# Side-chain replacements in a minibinder against a RelE/ParE family toxin

A phenylalanine on the target's first strand marks the binding site, offering both a backbone for strand pairing and a ring for packing. The target is a type II toxin-antitoxin system RelE/ParE family toxin from Actinomycetes, and the binder has 94 residues. All structures are modeled, so every effect on binding is a prediction rather than a measurement.

Target sequence: MTFRLVFTRSAHEEYDRAIDWYLAEAPHEVERFIATFDTTVEAIRERPLLPRFVYRELRNMKTEVFPYHLWYRVFEDVGLIEVVAVLHGAQDWSHLERR

Starting binder: MNREEIKKKLEEARSNADSNEEFAEYAKEFLSELLEEYDMPANLVPLGSGKVYFGHYRKDESGETLEYIAKKVGPPEEIIDYAADVVAEAIEER

Predicted complex (target, then binder):
């Protein structure tokens, strides 16, 4: 069964902000960041339950090379994955409390 | 707006641009205006090496979540052709 994967508005805005940061600070890395992010999304889609719960009902997968974590939950009954946050590894987990 | 009309507008955006940065800006402005009523936003990001990233999403009815429906990296001419195809198709399916 293939899970449908969506981003919350907050997670999408966080991804956009990460792209904007690389455009400003390391523009030559933007293409690789986007490609690596996409690879991480597909890895989550393929095996969404393999990463274990890390915070409440949320699971986590880190991008390769880049220090970004995709935080997500899985609604198995409807085949849905919801990415709720895209956070730099140094960011405080308080961003997850309202997700 | 059909595929041919969208492609022509994107070609105009490229013709008016002095750089990939300007192309991405003009194309994004056009697509944002076109797609606002359909809840299917698009983004264009200028990349190094003469490439542009194009991303196209669908919002749910509440606007709380987004799903990616199409994406491509390539030179402007490839992005124009691809974006015209997928945007026109997405509008028609809506």
């Amino acid at each position: 069964m293939t899970f449908r994967l969506v981003f919350t508005r907050s997670a999408h805005e966080e991804y956009d902000r990460a792209i904007d940061w690389y455009l400003a600070e390391a523009p030559h890395e933007v293409e690789r960041f986007i490609a690596t992010f996409d690879t991480t999304v597909e890895a989550i889609r393929e095996r969404p339950l393999l990463p274990r719960f890390v915070y409440r009902e949320l699971r986590n997968m880190k991008t390769e090379v880049f220090p970004y974590h995709l935080w997500y939950r899985v609604f198995e009954d409807v085949g849905l994955i919801e990415v709720v946050a895209v956070l730099h590894g140094a960011q405080d987990w308080s961003h997850l409390e309202r997700r | 707006m059909n595929r041919e009309e969208i492609k022509k507008k994107l070609e105009e955006a490229r013709s008016n641009a002095d750089s990939n940065e300007e192309f991405a800006e003009y194309a994004k402005e056009f697509l944002s205006e076109l797609l606002e009523e359909y809840d299917m936003p698009a983004n264009l990001v200028p990349l190094g090496s003469g490439k542009v990233y194009f991303g196209h999403y669908r919002k749910d009815e509440s606007g709380e979540t987004l799903e990616y429906i199409a994406k491509k990296v390539g030179p402007p001419e490839e992005i124009i052709d691809y974006a015209a195809d997928v945007v026109a198709e997405a509008i028609e399916e809506r």

Each candidate carries replacements in the best binder so far, the parent, and succeeds it only if predicted to bind better.

## K to A at position 71

Binder K71, on the third strand, forms a salt bridge with target D38. The candidate is predicted to associate far less readily than the parent. No reliable pose emerges, plausibly because alanine cannot pair with the acid.

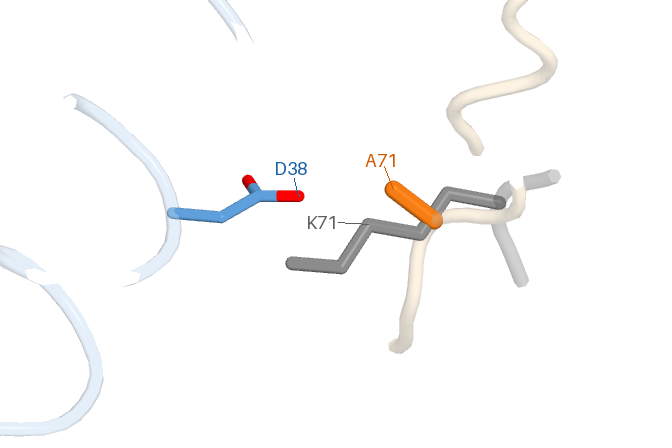
K to A at position 71, with the old side chain gray, the new one orange and target D38 blue. Only one of the repeated predictions is pictured each time, with dashes for its possible hydrogen bonds; only those that persist from model to model count as bonds in the text.

## V to Y at position 45

Binder V45, on the first strand, rests against target I19 and L23. The modeled interface binds about equally well. Tyrosine keeps both contacts and hydrogen-bonds to target D16, suggesting room for a ring but little benefit.

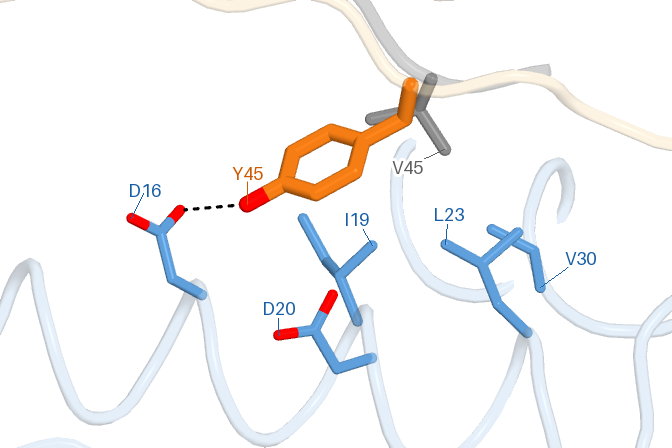
V to Y at position 45, beside target D16, I19 and L23.

## G to N at position 63

The backbone of binder G63, in a loop, hydrogen-bonds to target R9. Predicted engagement is about as strong as the parent's. Asparagine retains the bond, which needs no binder side chain.

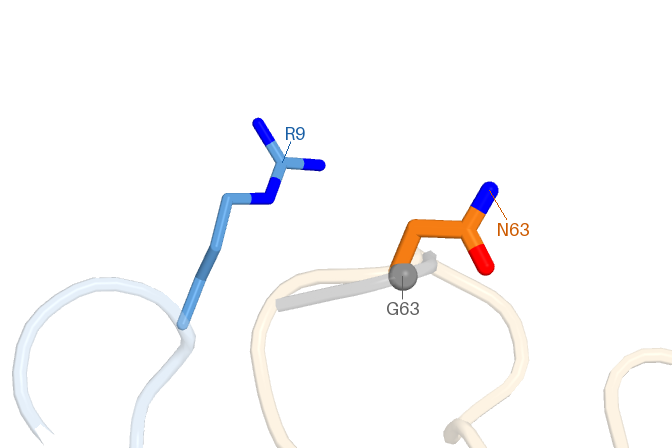
G to N at position 63, beside target R9.

## K to H at position 51, Y to S at position 57

On the binder's second strand, K51 pairs with target E31 and Y57 contacts target H12. Computed association is far poorer. The candidate finds no dependable pose, and losing either the charge or the ring could be responsible.

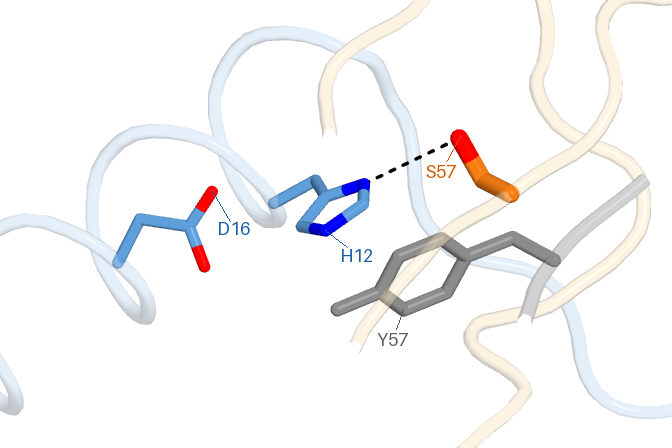
Y to S at position 57, near target H12 and D16.

## Y to L at position 53, K to W at position 71

Binder Y53 lies against target I34, while binder K71 pairs with target D38. The interface is predicted to bind far worse. Its geometry is uncertain; losing the salt bridge would fit the earlier alanine result, though leucine may contribute.

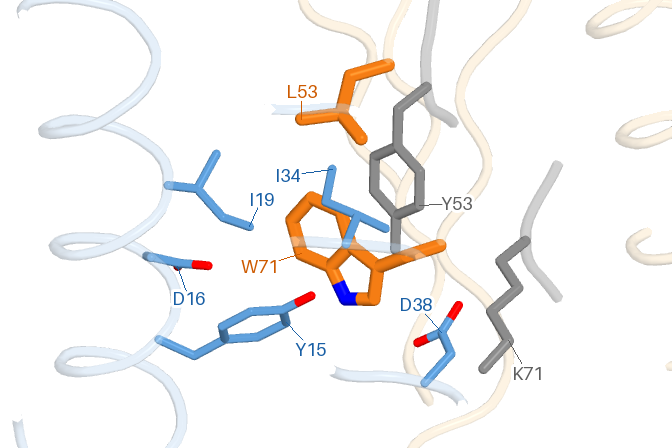
Y to L at position 53 and K to W at position 71, near target I34 and D38.

## K to Y at position 51, E to Y at position 64

Binder K51 pairs with target E31, and binder E64 shares a backbone hydrogen bond with target R9. Modeled engagement is far weaker. No convincing pose forms, possibly reflecting the lost lysine charge, although neither replacement is isolated.

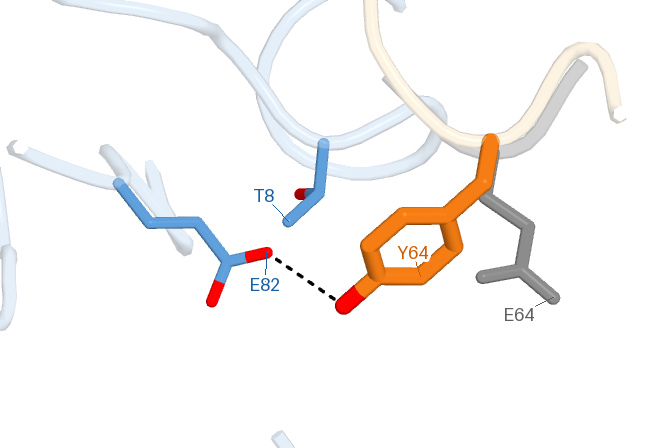
E to Y at position 64, near target T8 and E82.

## G to S at position 48

Binder G48, in a loop, makes no lasting target contact. The candidate is predicted to associate more readily and becomes the parent. Serine hydrogen-bonds to target H28 and may also restrain the loop.

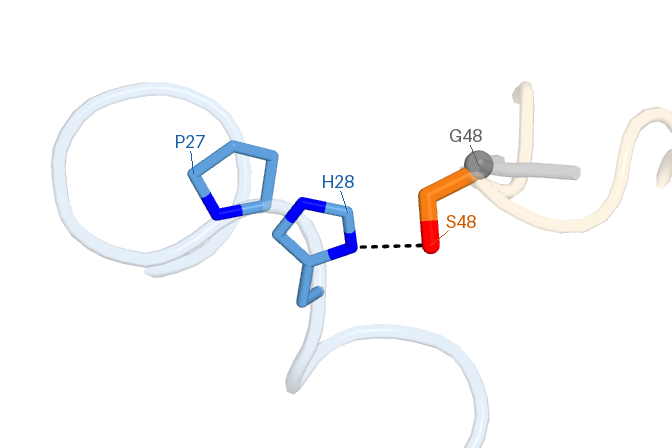
G to S at position 48, beside target P27 and H28.

## P to I at position 46, E to A at position 67

Binder P46 grazes target L23; binder E67 contacts target V6 and forms a salt bridge with target R4. The computed interface binds worse. Isoleucine still grazes L23, and alanine's backbone bonds to target F7. The binder shifts, losing its salt bridges to target R4 and E31, which may outweigh its new contacts.

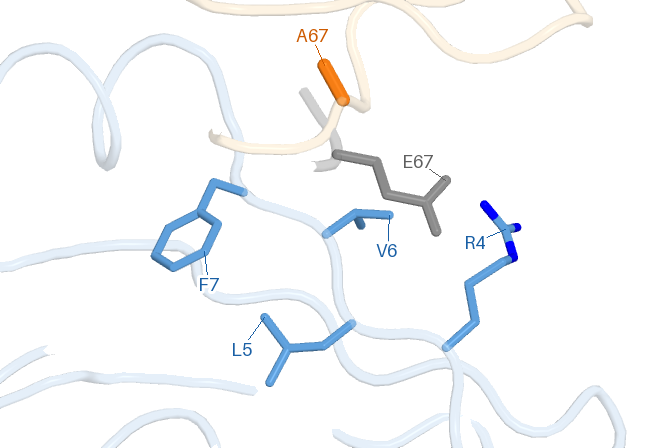
E to A at position 67, beside target R4, V6 and F7.

## S to Y at position 48

Binder S48 hydrogen-bonds to target H28. The candidate is expected to engage far less strongly. It has no reliable pose, suggesting that this loop accommodates serine but not a bulky ring.

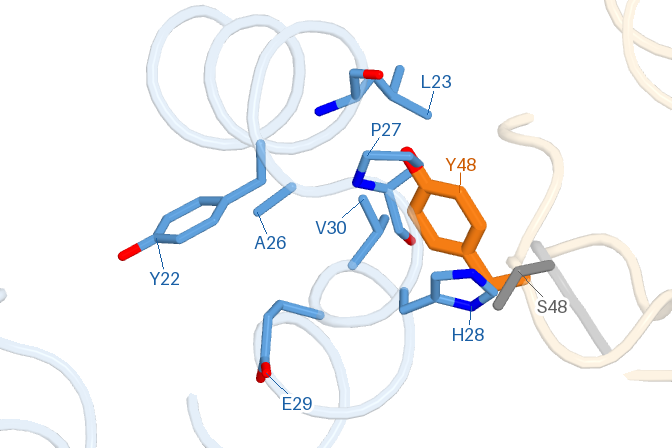
S to Y at position 48, overlaid on the parent's pose near target P27 and H28.

## Y to V at position 53, G to D at position 63

Binder Y53 contacts target I34, and binder G63 bonds to target R9. Predicted association is poorer. Both new residues merely brush those partners, and binder S49 loses a hydrogen bond to target E31; any of these losses could matter.

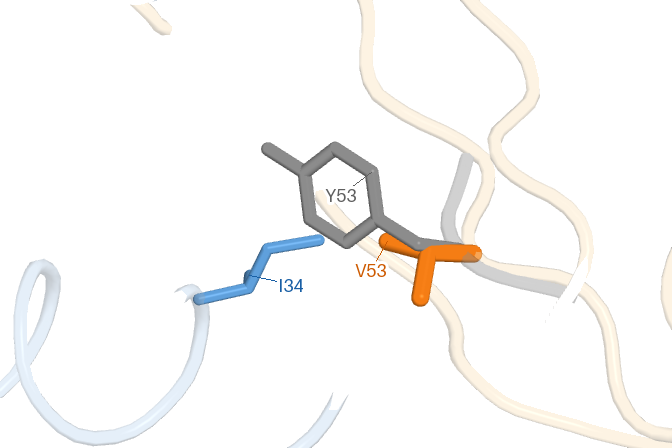
Y to V at position 53, beside target I34.

## K to E at position 51, E to A at position 67

Binder K51 and E67 form salt bridges with target E31 and R4, respectively. The modeled interface binds far worse. No clear pose remains, perhaps because both pairs disappear and the new glutamate repels target E31.

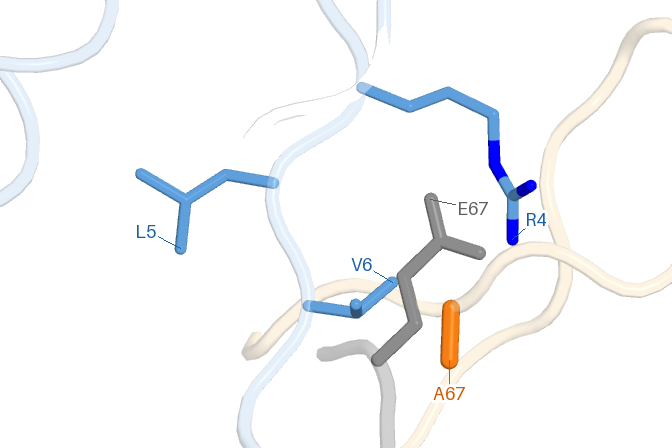
E to A at position 67, overlaid on the parent's pose near target R4 and V6.

## T to M at position 65

Binder T65, on the third strand, sits against target V6. Computed engagement is weaker. Methionine reaches target T8 and E82 instead, suggesting that short, branched threonine fits this strand better.

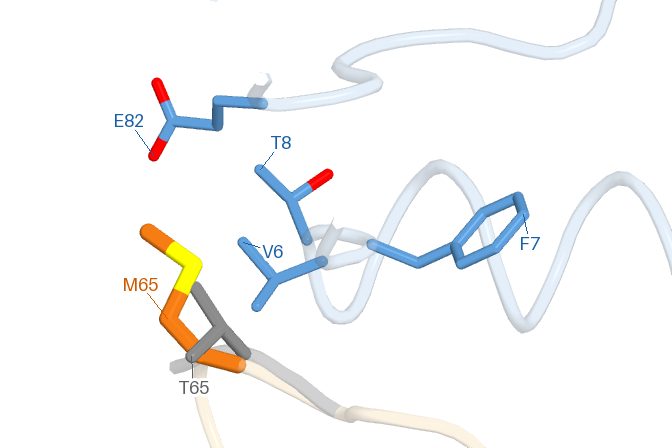
T to M at position 65, near target V6, T8 and E82.

## L to S at position 47, Y to F at position 53

Binder L47 rests on target V30 and E31, and binder Y53 on target I34. The candidate is predicted to associate far less readily. Its pose is unresolved. Losing leucine's hydrophobic bulk is a plausible cause, but the missing tyrosine hydroxyl cannot be excluded.

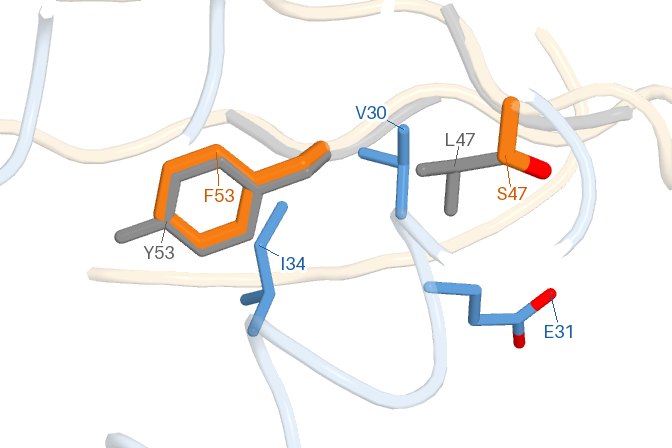
L to S at position 47 and Y to F at position 53, overlaid on the parent's pose near target V30, E31 and I34.

## V to I at position 73, E to D at position 77

Binder V73 grazes target E31, while binder E77, in a helix, has no persistent target contact. The modeled interface binds better, and both replacements carry forward. Isoleucine lightly touches target E31 and I34, and aspartate gains no partner. Better packing is possible, but these contacts explain little.

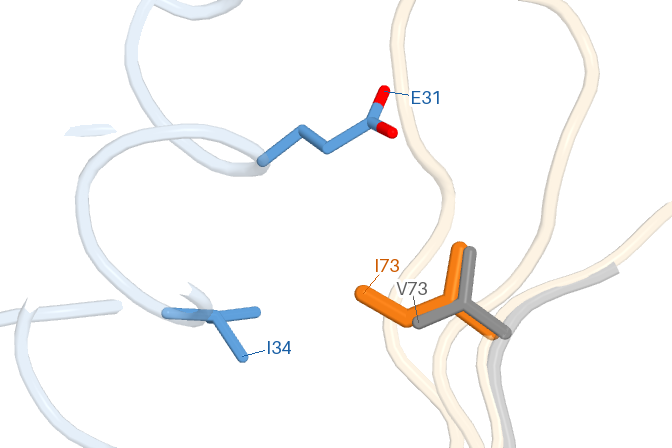
V to I at position 73, beside target E31 and I34.

## G to A at position 55

Binder G55, on the second strand, lacks steady contact with the target. The candidate is predicted to engage more strongly and becomes the parent. Alanine adds no contact, so the gain may come from a stiffer strand.

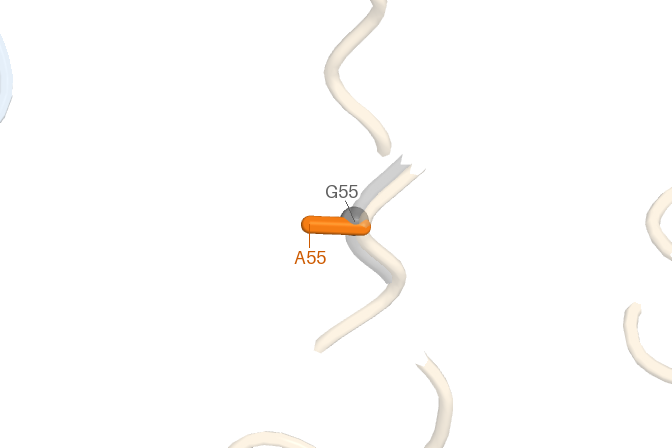
G to A at position 55, with no target residue close enough to draw.

## H to V at position 56, Y to Q at position 68

Binder H56 has no regular target partner, and binder Y68 lies against target F7. Computed association improves, and both replacements are kept. Neither new residue holds a target contact, but binder P46, S48 and Y57 gain contacts with target L23, P27 and F7, respectively. The benefit may be indirect, perhaps involving valine's preference for strands.

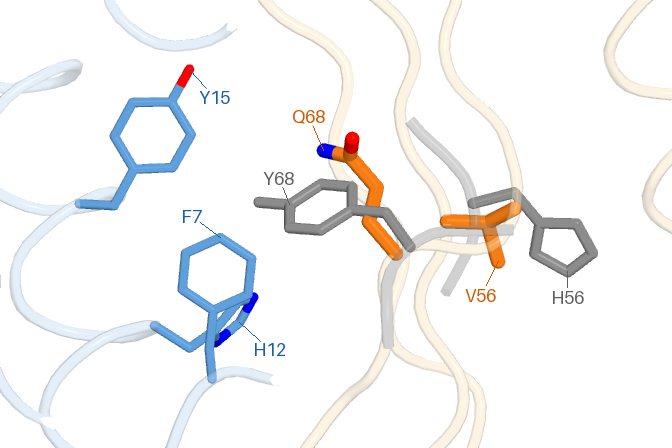
H to V at position 56 and Y to Q at position 68, with target F7, H12 and Y15.

## Y to S at position 53, K to E at position 59

Binder Y53 contacts target I34, and binder K59 sits near the similarly charged target R9. The interface is predicted to bind about the same. Serine only skims I34, while glutamate forms a salt bridge with R9, so loss and gain may cancel.

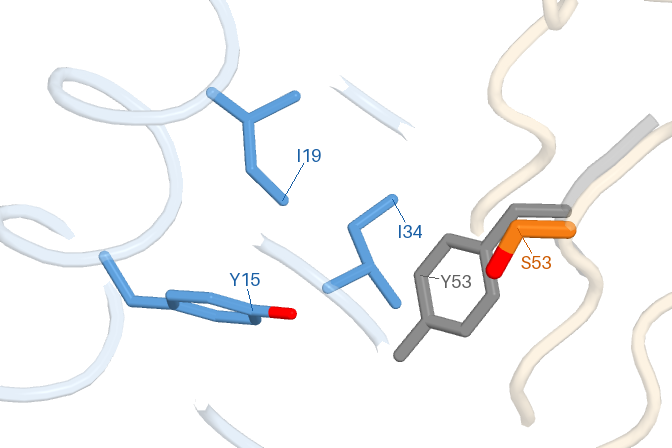
Y to S at position 53, near target Y15, I19 and I34.

## L to I at position 66, E to L at position 67

Binder L66 shares a backbone bond with target F7 and touches target R9 and H12; binder E67 meets target R4 and V6. Modeled engagement roughly matches the parent's. Isoleucine preserves the backbone bond, and leucine keeps the V6 contact. A new salt bridge between binder E64 and target R9 may offset the one lost at target R4.

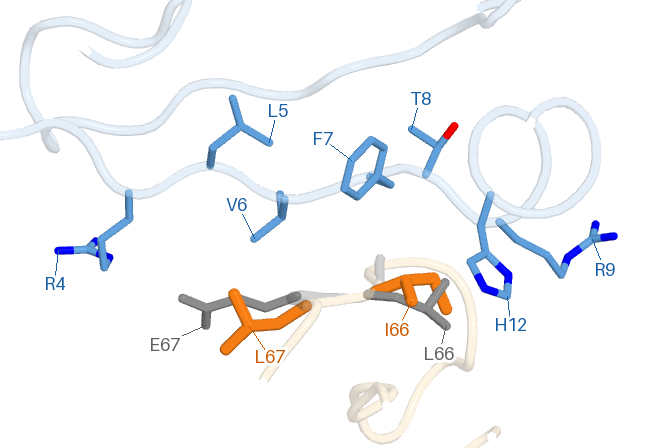
L to I at position 66 and E to L at position 67, beside target R4, V6, F7 and H12.

## The final design

The best design, predicted to bind far better than the starting binder, carries S48, A55, V56, Q68, I73 and D77.

Final binder: MNREEIKKKLEEARSNADSNEEFAEYAKEFLSELLEEYDMPANLVPLSSGKVYFAVYRKDESGETLEQIAKKIGPPDEIIDYAADVVAEAIEER

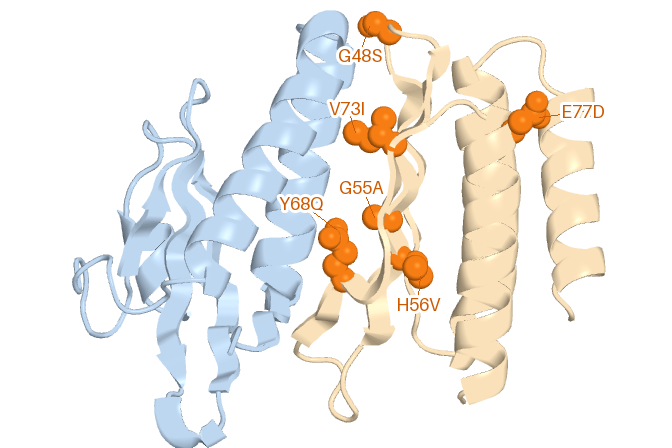
The final complex, with the target pale blue, the binder pale orange and the replaced side chains as orange spheres.

## What the target wants from a binder

The predictions favor backbone pairing of binder positions 64 and 66 with target R9 and F7, with threonine rather than methionine between them. Against the target's helices, they favor nonpolar bulk at binder positions 45 and 47, tyrosine at 57 beside target H12, and a positive charge at 71 opposite target D38. Support for 47 and 57 comes from contacts and paired replacements only.

Binder position 48 suits a small hydrogen-bonding side chain, and 55 prefers alanine to glycine. Binder Y53 and E67 contact the target but can be exchanged alongside certain other replacements without predicted loss.

The predictions argue against a large ring at binder position 48 and against removing the charge at 71. They also favor keeping binder K51: although its salt bridge is absent from the final model, every paired replacement that removes this lysine is predicted to bind far worse.